The target is a DUF402 domain-containing protein from Thermus.

Target sequence: MSSAWAFSWEGFLPLVERGQYVMVVAPVFRERPLMEAIWRRLRDGKGGVYLVGSREAPNDGASYFLVFSYWGAGLYLVDPWPLKPEGSFVLVDGRRGVLGPQVAGLSDPDGKTRELSEEEAKVWWEYGRKLIAAGSEYRYDLKAQALLHVMRRLGLIRR

Starting antibody Fv, numbered sequentially along each chain: VH: EVKLVESGGGLVQPGGSLKLSCATSGFTFSNNSMYWVRQNSEKRLEWVAFINAGGFRTFYADIVKGRFTISRDNAKNTLYLQMSRLKSEDTAMYYCTRRRSISSSESITRENRIDWGQGTLVTVSA VL: DIQMTQTTSSLSASLGDRVTISCRASQDIMGFLNWYQQKPDGTVKLLIFYTDNLESGVPSRFSGSGSGTDYSLTISNLEQEDIATYFCQQDNFNRSTFGGGTKLEIL

Predicted structure:
Amino acid sequence: MSSAWAFSWEGFLPLVERGQYVMVVAPVFRERPLMEAIWRRLRDGKGGVYLVGSREAPNDGASYFLVFSYWGAGLYLVDPWPLKPEGSFVLVDGRRGVLGPQVAGLSDPDGKTRELSEEEAKVWWEYGRKLIAAGSEYRYDLKAQALLHVMRRLGLIRR
Amino acid sequence: EVKLVESGGGLVQPGGSLKLSCATSGFTFSNNSMYWVRQNSEKRLEWVAFINAGGFRTFYADIVKGRFTISRDNAKNTLYLQMSRLKSEDTAMYYCTRRRSISSSESITRENRIDWGQGTLVTVSA
Amino acid sequence: DIQMTQTTSSLSASLGDRVTISCRASQDIMGFLNWYQQKPDGTVKLLIFYTDNLESGVPSRFSGSGSGTDYSLTISNLEQEDIATYFCQQDNFNRSTFGGGTKLEIL
């Protein structure tokens, strides 16, 4: 079962890979198990991925945000950022979700990261959808081009 | 301001090939995901293909997979659709579309999120 | 793939009327539903994105609603310029499917 150190993704990540719609709302995108599940989904062409971040996410060196600019995800920036780290969430199909700082890959010393009830997931889904509508879709820029070039040279992506 | 101009349509026999072009201006083409969408004579709209900004991720509707290839030349601000082994059901008006985005340095503003071209007609007829 | 159905292919209405156009998805699309207007000259523009958000420059007489599998576009105070065909679209960013369209004519 999950340890006192971190929320266990084991039962949740298959939903991220197989669901119809995945939404992640977080100021930064550093949570490796979650980001890898999203990457596998995008690599396989499934789509339906929406990532909403702060304007700092593209410039955060530990964040996976720039990598996803090339993979066909809906990337959105919101400024000013309206949530504390504890308000970070990932949702699948508006019925399952995880809320807490670990979604962003941030420190969670009080163990606040938890799975949502279906009723909670529906509420957060509507919030996230409105946040996407208020935000702006991120445009691939020169920094993302340089990162992509390096990743291709290292064999981390196909081309 | 934003302009998407399709060309390369025409009359072709079944089994033939065509290459469509979409010339763009008024936005930073290399930062935008692009789509081809078609409309048949019954006015039904059908998504055909997607290509991401970098040009390395492509997706196709099942009905065209293996026959059509989407590509882009970011230096020329041009999107392409290479169509092969054409069938009568490929007869349609072909539109290119784009999804607007912003860079990390731009102010977040509300503006049109999707723009369409005027289309180019492809007719597949014996 | 997700099938999008607009059961009404054609509507007639008078200027000033309120009309509602329906769209149904074969499975829950979670509010990622767009509406497009295609004018008789073939010009296509986005009206509504993600269920109920108006695109920039779209008159407030257009509104959207719905959830799950059932969605609607409503036009209040119908005007002559609203002669068009209206399409719903399921949007998952890198793929999409469209409804069959509803042609709106003004009597």

Every structure and outcome here is computed, and none comes from a binding measurement.

## Variant 1: VH S101A

VH Ser101, in CDR-H3, rests against target Glu137 and Arg139. With alanine there, predicted affinity rises, and this variant becomes the parent for the next. Alanine touches the same two residues, so the contacts don't explain the gain. Possibly it avoids burying a hydroxyl that has no hydrogen-bond partner.

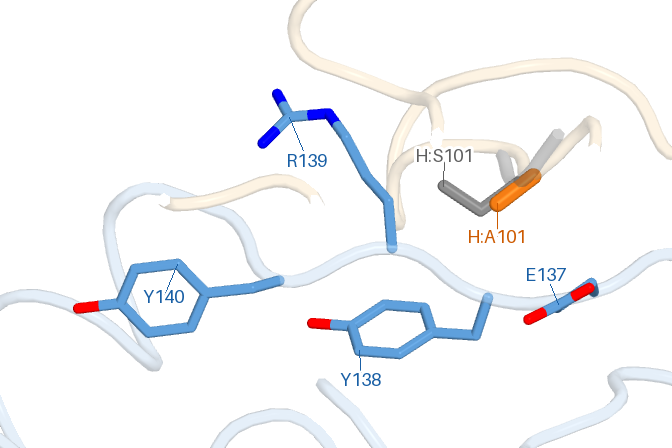
VH S101A beside target Glu137 and Arg139, with the old side chain gray, the new one orange and target residues blue. Only one of the repeated predictions is pictured each time, with dashes for its possible hydrogen bonds; some don't hold up in repeat predictions, and the text doesn't count them.

## Variant 2: VH G54N, VL M30A

VH Gly54 (CDR-H2) only grazes target Tyr140, while VL Met30 (CDR-L1) lies against target Tyr21, Asp93, Gly94 and Trp125. The pair ranks better and is carried forward.

VH Asn54 packs against target Tyr70 and Tyr140, and VL Ala30 retains the packing and backbone hydrogen bond to target Trp125. Elsewhere, VL Asn94 gains hydrogen bonds while CDR-H3 loses some contacts. Filling the space by the two tyrosines may help, though this variant cannot separate the replacements.

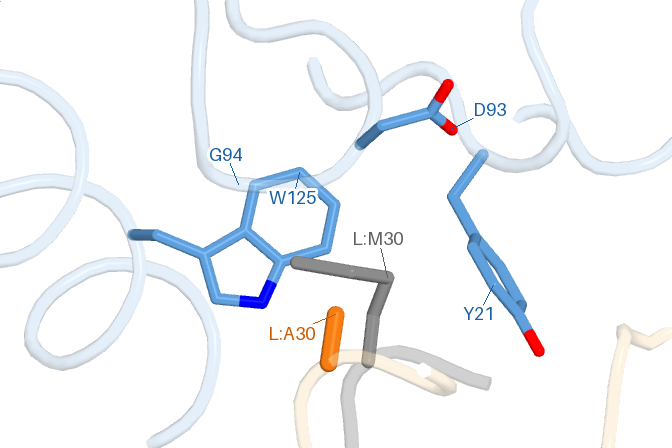
VL M30A with target Tyr21, Asp93, Gly94 and Trp125.

## Variant 3: VH N31Q, VL Y50Q

VH Asn31 (CDR-H1) touches target Arg139. VL Tyr50 (CDR-L2) hydrogen-bonds to target Tyr76 and lies along Arg129, Ile132 and Ala133. The modelled interface improves, so both replacements join the parent.

VH Gln31 still meets target Arg139. VL Gln50 keeps only the packing and backbone hydrogen bond to target Arg129, whose salt bridge with VL Asp52 disappears. These thinner contacts offer no clear reason for the gain.

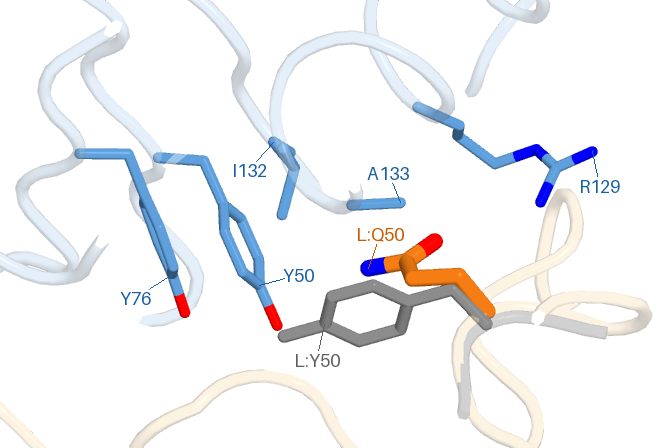
VL Y50Q with target Tyr76, Arg129, Ile132 and Ala133.

## Variant 4: VH I108L, VL A30M

VH Ile108 (CDR-H3) has no stable contact in this parent, and VL Ala30 sits on target Trp125. Predicted affinity falls, and the parent stays.

VH Leu108 finds no lasting partner either. VL Met30 regains target Tyr21 and Asp93, but neighbouring VL Ile29 loses its hold on that tyrosine. Together with variant 2, this suggests that a small residue suits VL 30, although both comparisons include a second replacement.

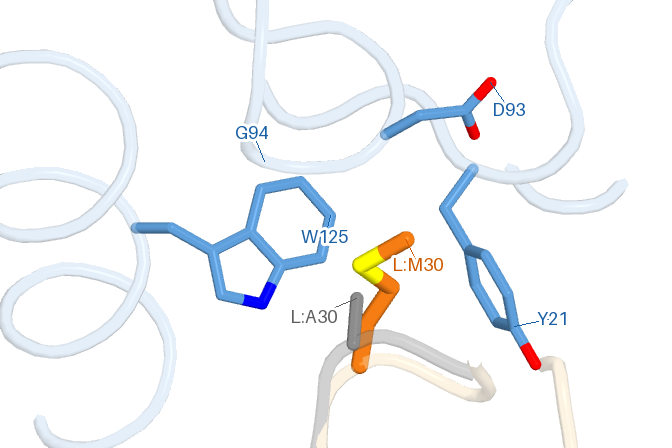
VL A30M with target Tyr21, Asp93 and Trp125.

## Variant 5: VH N54E, VH S104A

VH Asn54 contacts target Tyr140, and VH Ser104 (CDR-H3) just brushes target Leu77. This variant comes out behind in the prediction and is dropped.

VH Glu54 hydrogen-bonds to target Tyr140 and forms a salt bridge with Arg152, while VH Ala104 reaches target Arg55 and Pro58. However, VH Phe59 and VL Asn94 lose contacts with target Gly47, Gly48 and Gly72. Loosening those loops may cost more than the new bonds provide.

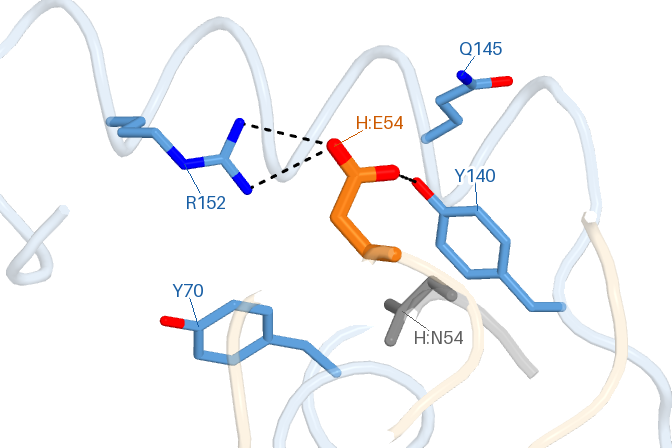
VH N54E with target Tyr70, Tyr140 and Arg152.

## Variant 6: VH S103E

VH Ser103, in CDR-H3, makes only glancing contact with target Arg139. The prediction is essentially unchanged, so serine stays. Glutamate settles on no target residue, which shows that an acid placed near an arginine need not form a salt bridge.

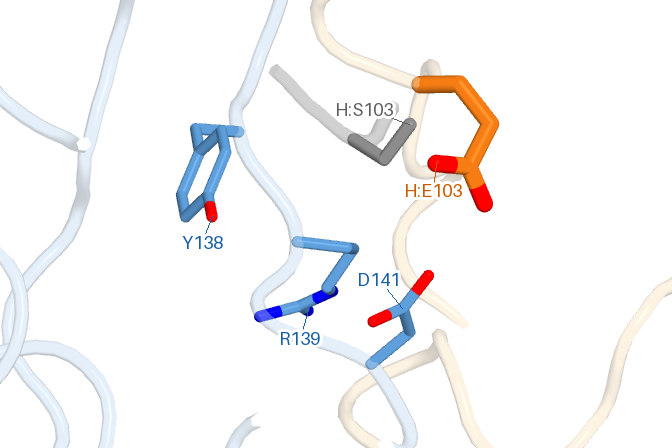
VH S103E with target Tyr138, Arg139 and Asp141.

## Variant 7: VL T51E, VL N94M

VL Thr51 (CDR-L2) skims target Arg129, and VL Asn94 (CDR-L3) hydrogen-bonds to the backbone of target Gly48 and Gly72. The result is a large predicted loss, and neither replacement is kept.

VL Met94 lies against the target's glycine-containing loops but cannot reproduce the amide's hydrogen bonds. VL Glu51 pairs with target Arg129, yet also approaches the negative Glu126. Lost hydrogen bonds and charge repulsion could both contribute.

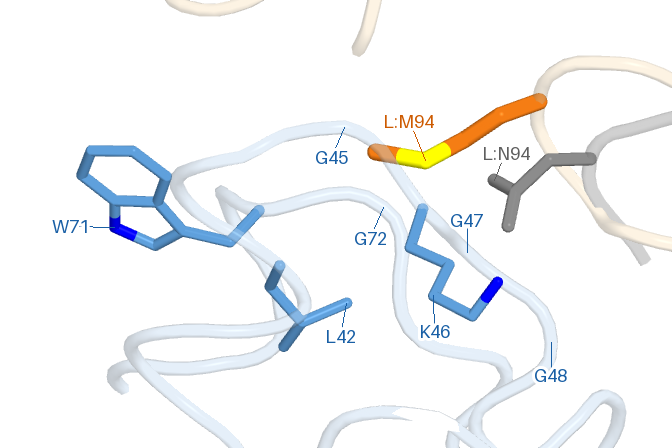
VL N94M with target Gly45, Gly47, Gly48 and Gly72.

## Variant 8: VH N54S, VL D52I

VH Asn54 leans on target Tyr140, while VL Asp52 (CDR-L2) hardly reaches target Arg129 in this parent. The variant ranks about level and is not adopted.

VH Ser54 preserves the tyrosine contact, VL Ile52 has no steady partner, and VL Gln50 gains a hydrogen bond to target Arg129. Apparently little of importance is exchanged.

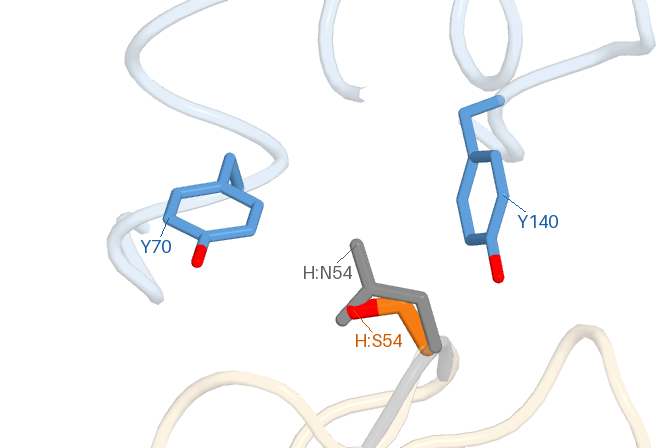
VH N54S with target Tyr70 and Tyr140.

## Variant 9: VH N54F, VH F56V

Both positions are in CDR-H2, where VH Asn54 touches target Tyr140 and VH Phe56 touches target Tyr70 and Trp71. The pair comes out ahead in the prediction and becomes the parent.

VH Phe54 nestles among target Ser69, Tyr70, Tyr140 and Leu148, and VH Val56 still meets target Tyr70. CDR-H3 also gains contacts, including VH Arg110 against target Ala134. A ring probably suits this aromatic, hydrophobic patch, and the smaller valine may make room for it, but neither replacement is tested alone.

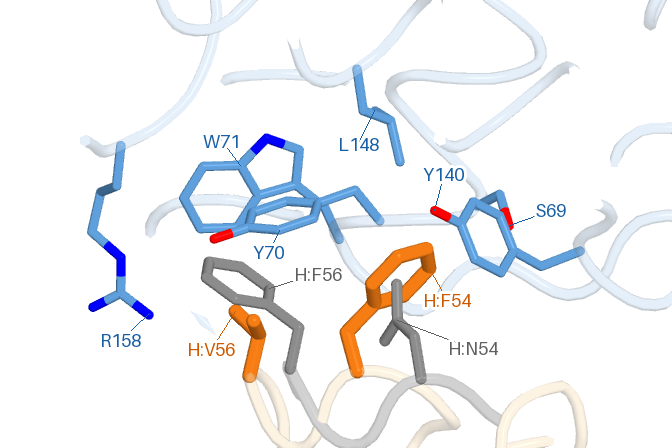
VH N54F and F56V with target Ser69, Tyr70, Trp71, Tyr140 and Leu148.

## Variant 10: VH F54Y, VH T109S

VH Phe54 occupies the patch just described, and VH Thr109 (CDR-H3) makes a backbone hydrogen bond to target Ser136. The modelled interface deteriorates, leaving the parent in place.

VH Ser109 keeps that bond, but VH Tyr54 no longer reaches target Leu148. VH Glu106 also loses its salt bridge and VH Ile108 some packing. The added hydroxyl may fit poorly, or removing threonine's methyl group may loosen CDR-H3.

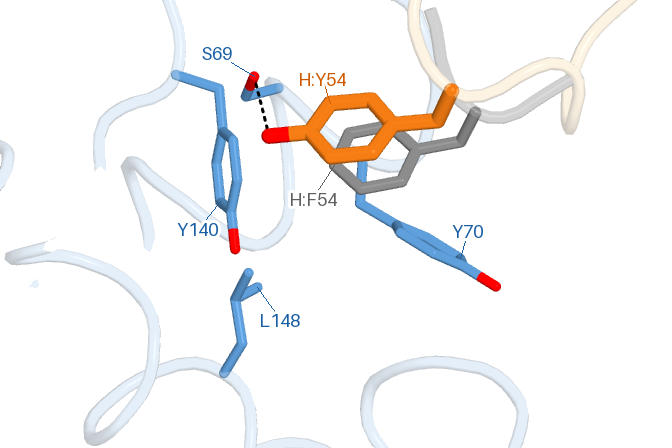
VH F54Y with target Ser69, Tyr70, Tyr140 and Leu148.

## Variant 11: VH F54D, VL A30P

VH Phe54 again starts in its aromatic patch, while VL Ala30 contacts target Tyr21 and Trp125. This combination ranks worse and is set aside.

VL Pro30 keeps those contacts and adds target Asp93, whereas VH Asp54 retains only target Tyr140. Putting a short, charged residue on a largely nonpolar surface is a plausible cause, though proline's rigidity could matter too.

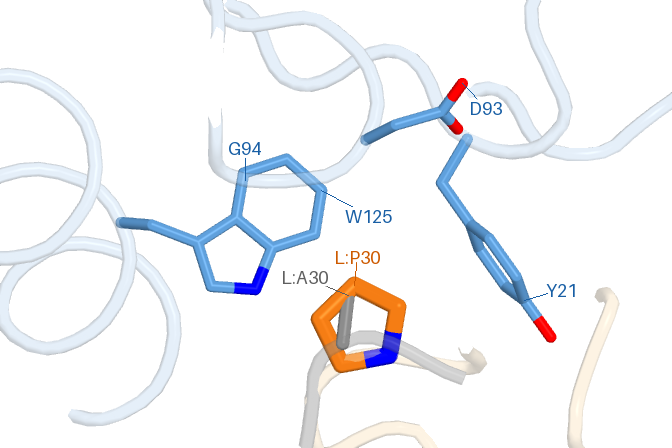
VL A30P with target Tyr21, Asp93 and Trp125.

## Variant 12: VH S107T, VL G31D

VH Ser107 (CDR-H3) lightly touches target Arg55, as VL Gly31 (CDR-L1) does target Arg129. A predicted loss follows, so the parent is retained.

VH Thr107 remains marginal. VL Asp31 gains a salt bridge to target Arg129 and a hydrogen bond to Trp125, but VH Phe54, Phe59 and Ser104 all lose contacts. The local gain may come at the expense of the VH fit.

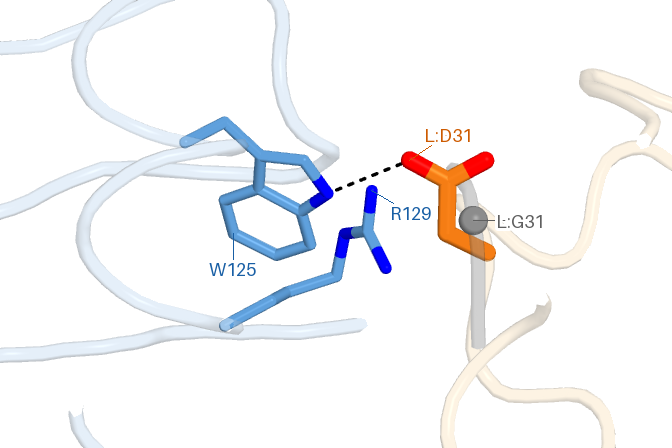
VL G31D with target Trp125 and Arg129.

## Variant 13: VH F59Q, VH R110V

VH Phe59 (CDR-H2) covers target Gly45 and Gly47, and VH Arg110 (CDR-H3) rests on target Ala134. Predicted affinity falls sharply, and the variant is discarded.

VH Gln59 touches only target Gly45, VH Val110 holds no contact, and adjacent VH Thr109 loses its bond to target Ser136. Glycines expose backbone that a flat ring can cover well, so either losing the ring or unsettling CDR-H3 could be responsible.

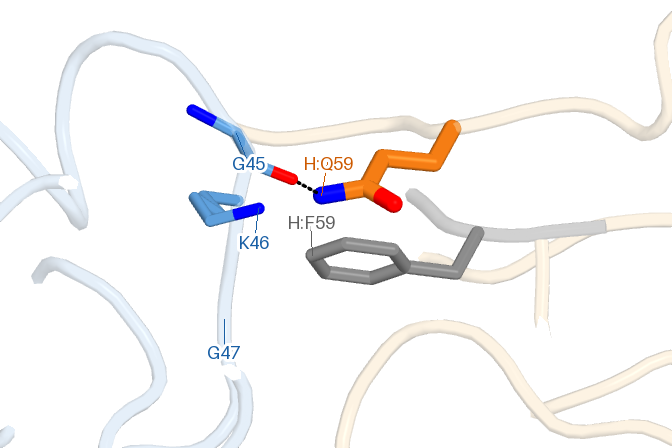
VH F59Q with target Gly45, Lys46 and Gly47.

## Variant 14: VH R110L, VL N92I

VH Arg110 contacts target Ala134, and VL Asn92 (CDR-L3) sits against target Tyr21 and Gly48. The variant ranks far worse and is not kept. The prediction cannot place this complex reliably, so there are no new contacts to interpret. Both replacements swap polar groups for hydrocarbon, and either might disturb its loop.

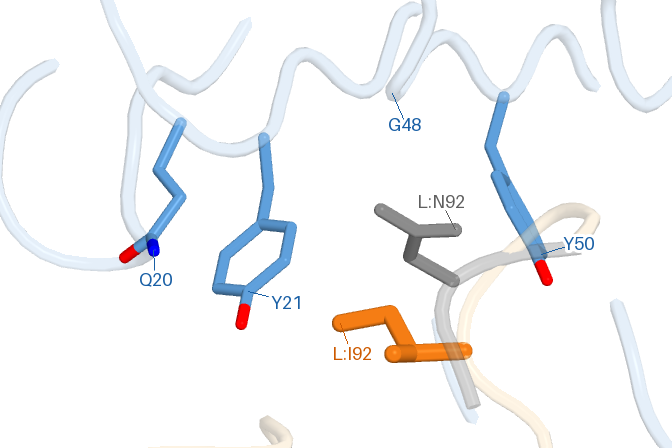
VL N92I with target Gln20, Tyr21, Gly48 and Tyr50.

## Variant 15: VH R99Q, VH R110G

In CDR-H3, VH Arg99 grazes target Tyr76 and Glu137, while VH Arg110 meets target Ala134. The modelled interface deteriorates greatly, and both arginines stay.

The antibody shifts on the target, with VH Gln99 just brushing target Arg139 and VH Gly110 making no stable contact. Every variant replacing VH Arg110 has fared badly, hinting that it supports the loop's shape, although each also carries another replacement.

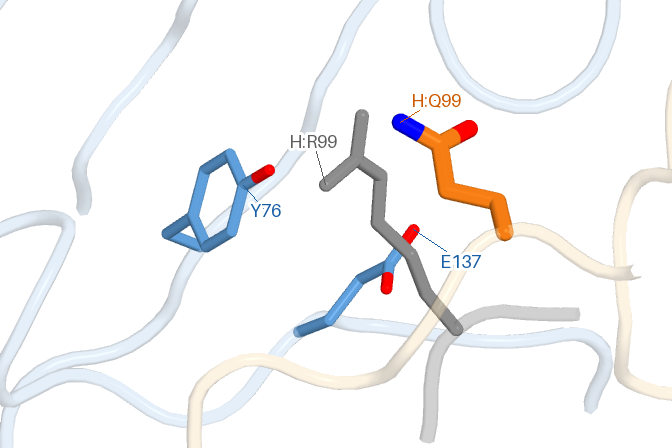
VH R99Q with target Tyr76 and Glu137.

## Variant 16: VH F54Y, VH R57T

VH Phe54 fills its usual patch. VH Arg57 (CDR-H2) hydrogen-bonds to the backbone of target Leu42 and Arg43 and touches Trp71 and Gly72, but lies near the target's positive Arg158. Predicted affinity holds about steady, and the parent remains.

VH Tyr54 again misses target Leu148. VH Thr57 keeps the packing and bonds to the backbone of target Trp71 instead. Relief of charge repulsion may offset the lost contacts, or the tyrosine may simply cost little.

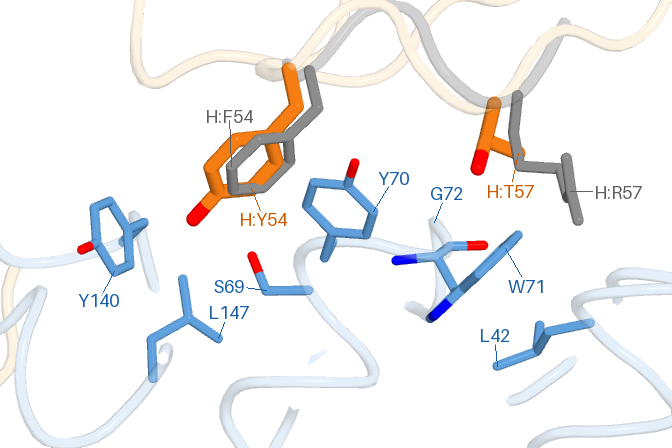
VH R57T and F54Y with target Leu42, Tyr70, Trp71, Gly72 and Tyr140.

## Variant 17: VH T28M, VL D28Q

VH Thr28 (CDR-H1) scarcely contacts target Arg139, whereas VL Asp28 (CDR-L1) forms a salt bridge with target Arg95. The pair comes out far behind in the prediction and is dropped.

VH Met28 finds no partner, and neutral VL Gln28 only skims target Tyr21, Asp93 and Arg95. The broken salt bridge is a likely contributor, but VH Gln31 and Glu106 also lose their bonds to target Arg139.

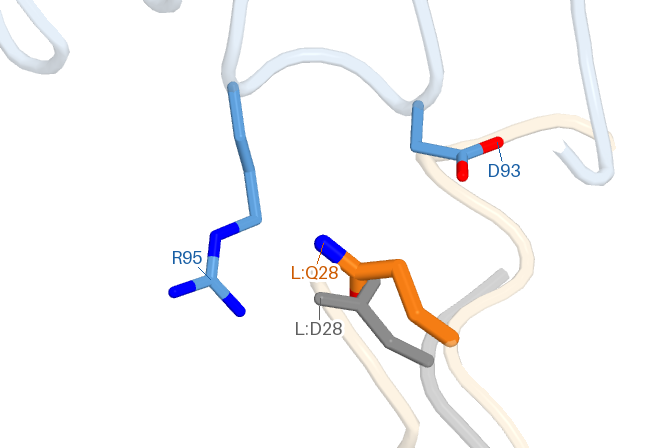
VL D28Q with target Asp93 and Arg95.

## The resulting design

Variant 9 is the best overall, ranking far better than the start with a confidently predicted interface. It carries VH N31Q, G54F, F56V and S101A, plus VL M30A and Y50Q.

Final sequence: VH: EVKLVESGGGLVQPGGSLKLSCATSGFTFSQNSMYWVRQNSEKRLEWVAFINAFGVRTFYADIVKGRFTISRDNAKNTLYLQMSRLKSEDTAMYYCTRRRAISSSESITRENRIDWGQGTLVTVSA VL: DIQMTQTTSSLSASLGDRVTISCRASQDIAGFLNWYQQKPDGTVKLLIFQTDNLESGVPSRFSGSGSGTDYSLTISNLEQEDIATYFCQQDNFNRSTFGGGTKLEIL

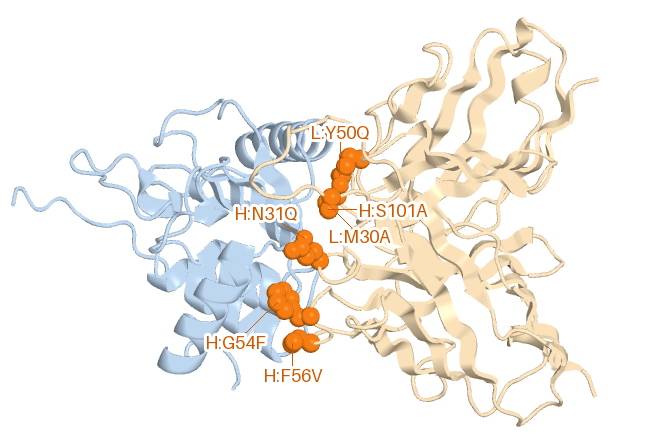
The whole final complex, with the target pale blue, the binder pale orange and side chains that differ from the start as orange spheres.

## What this target wants

The predictions favor a hydrophobic ring at VH 54, against target Tyr70, Tyr140 and Leu148, paired with valine at VH 56. They favor alanine at VH 101, the only gain traced to a single replacement. Next to it, VH Ile102 pairs its backbone with target Glu137 and Arg139. A small residue also appears preferable at VL 30, and glutamines at VH 31 and VL 50 are favored as a pair.

Paired replacements suggest keeping the ring of VH Phe59 and the amide of VL Asn94 against the target's glycine-containing loops, the acid of VL Asp28 opposite target Arg95, and the long, charged VH Arg110. They argue against acids at VH 54 and hydrophobic residues at VL 92 or 94. Be wary of adding a salt bridge at the expense of existing contacts: variants that do so at VH 54, VL 31 and VL 51 all show a predicted loss.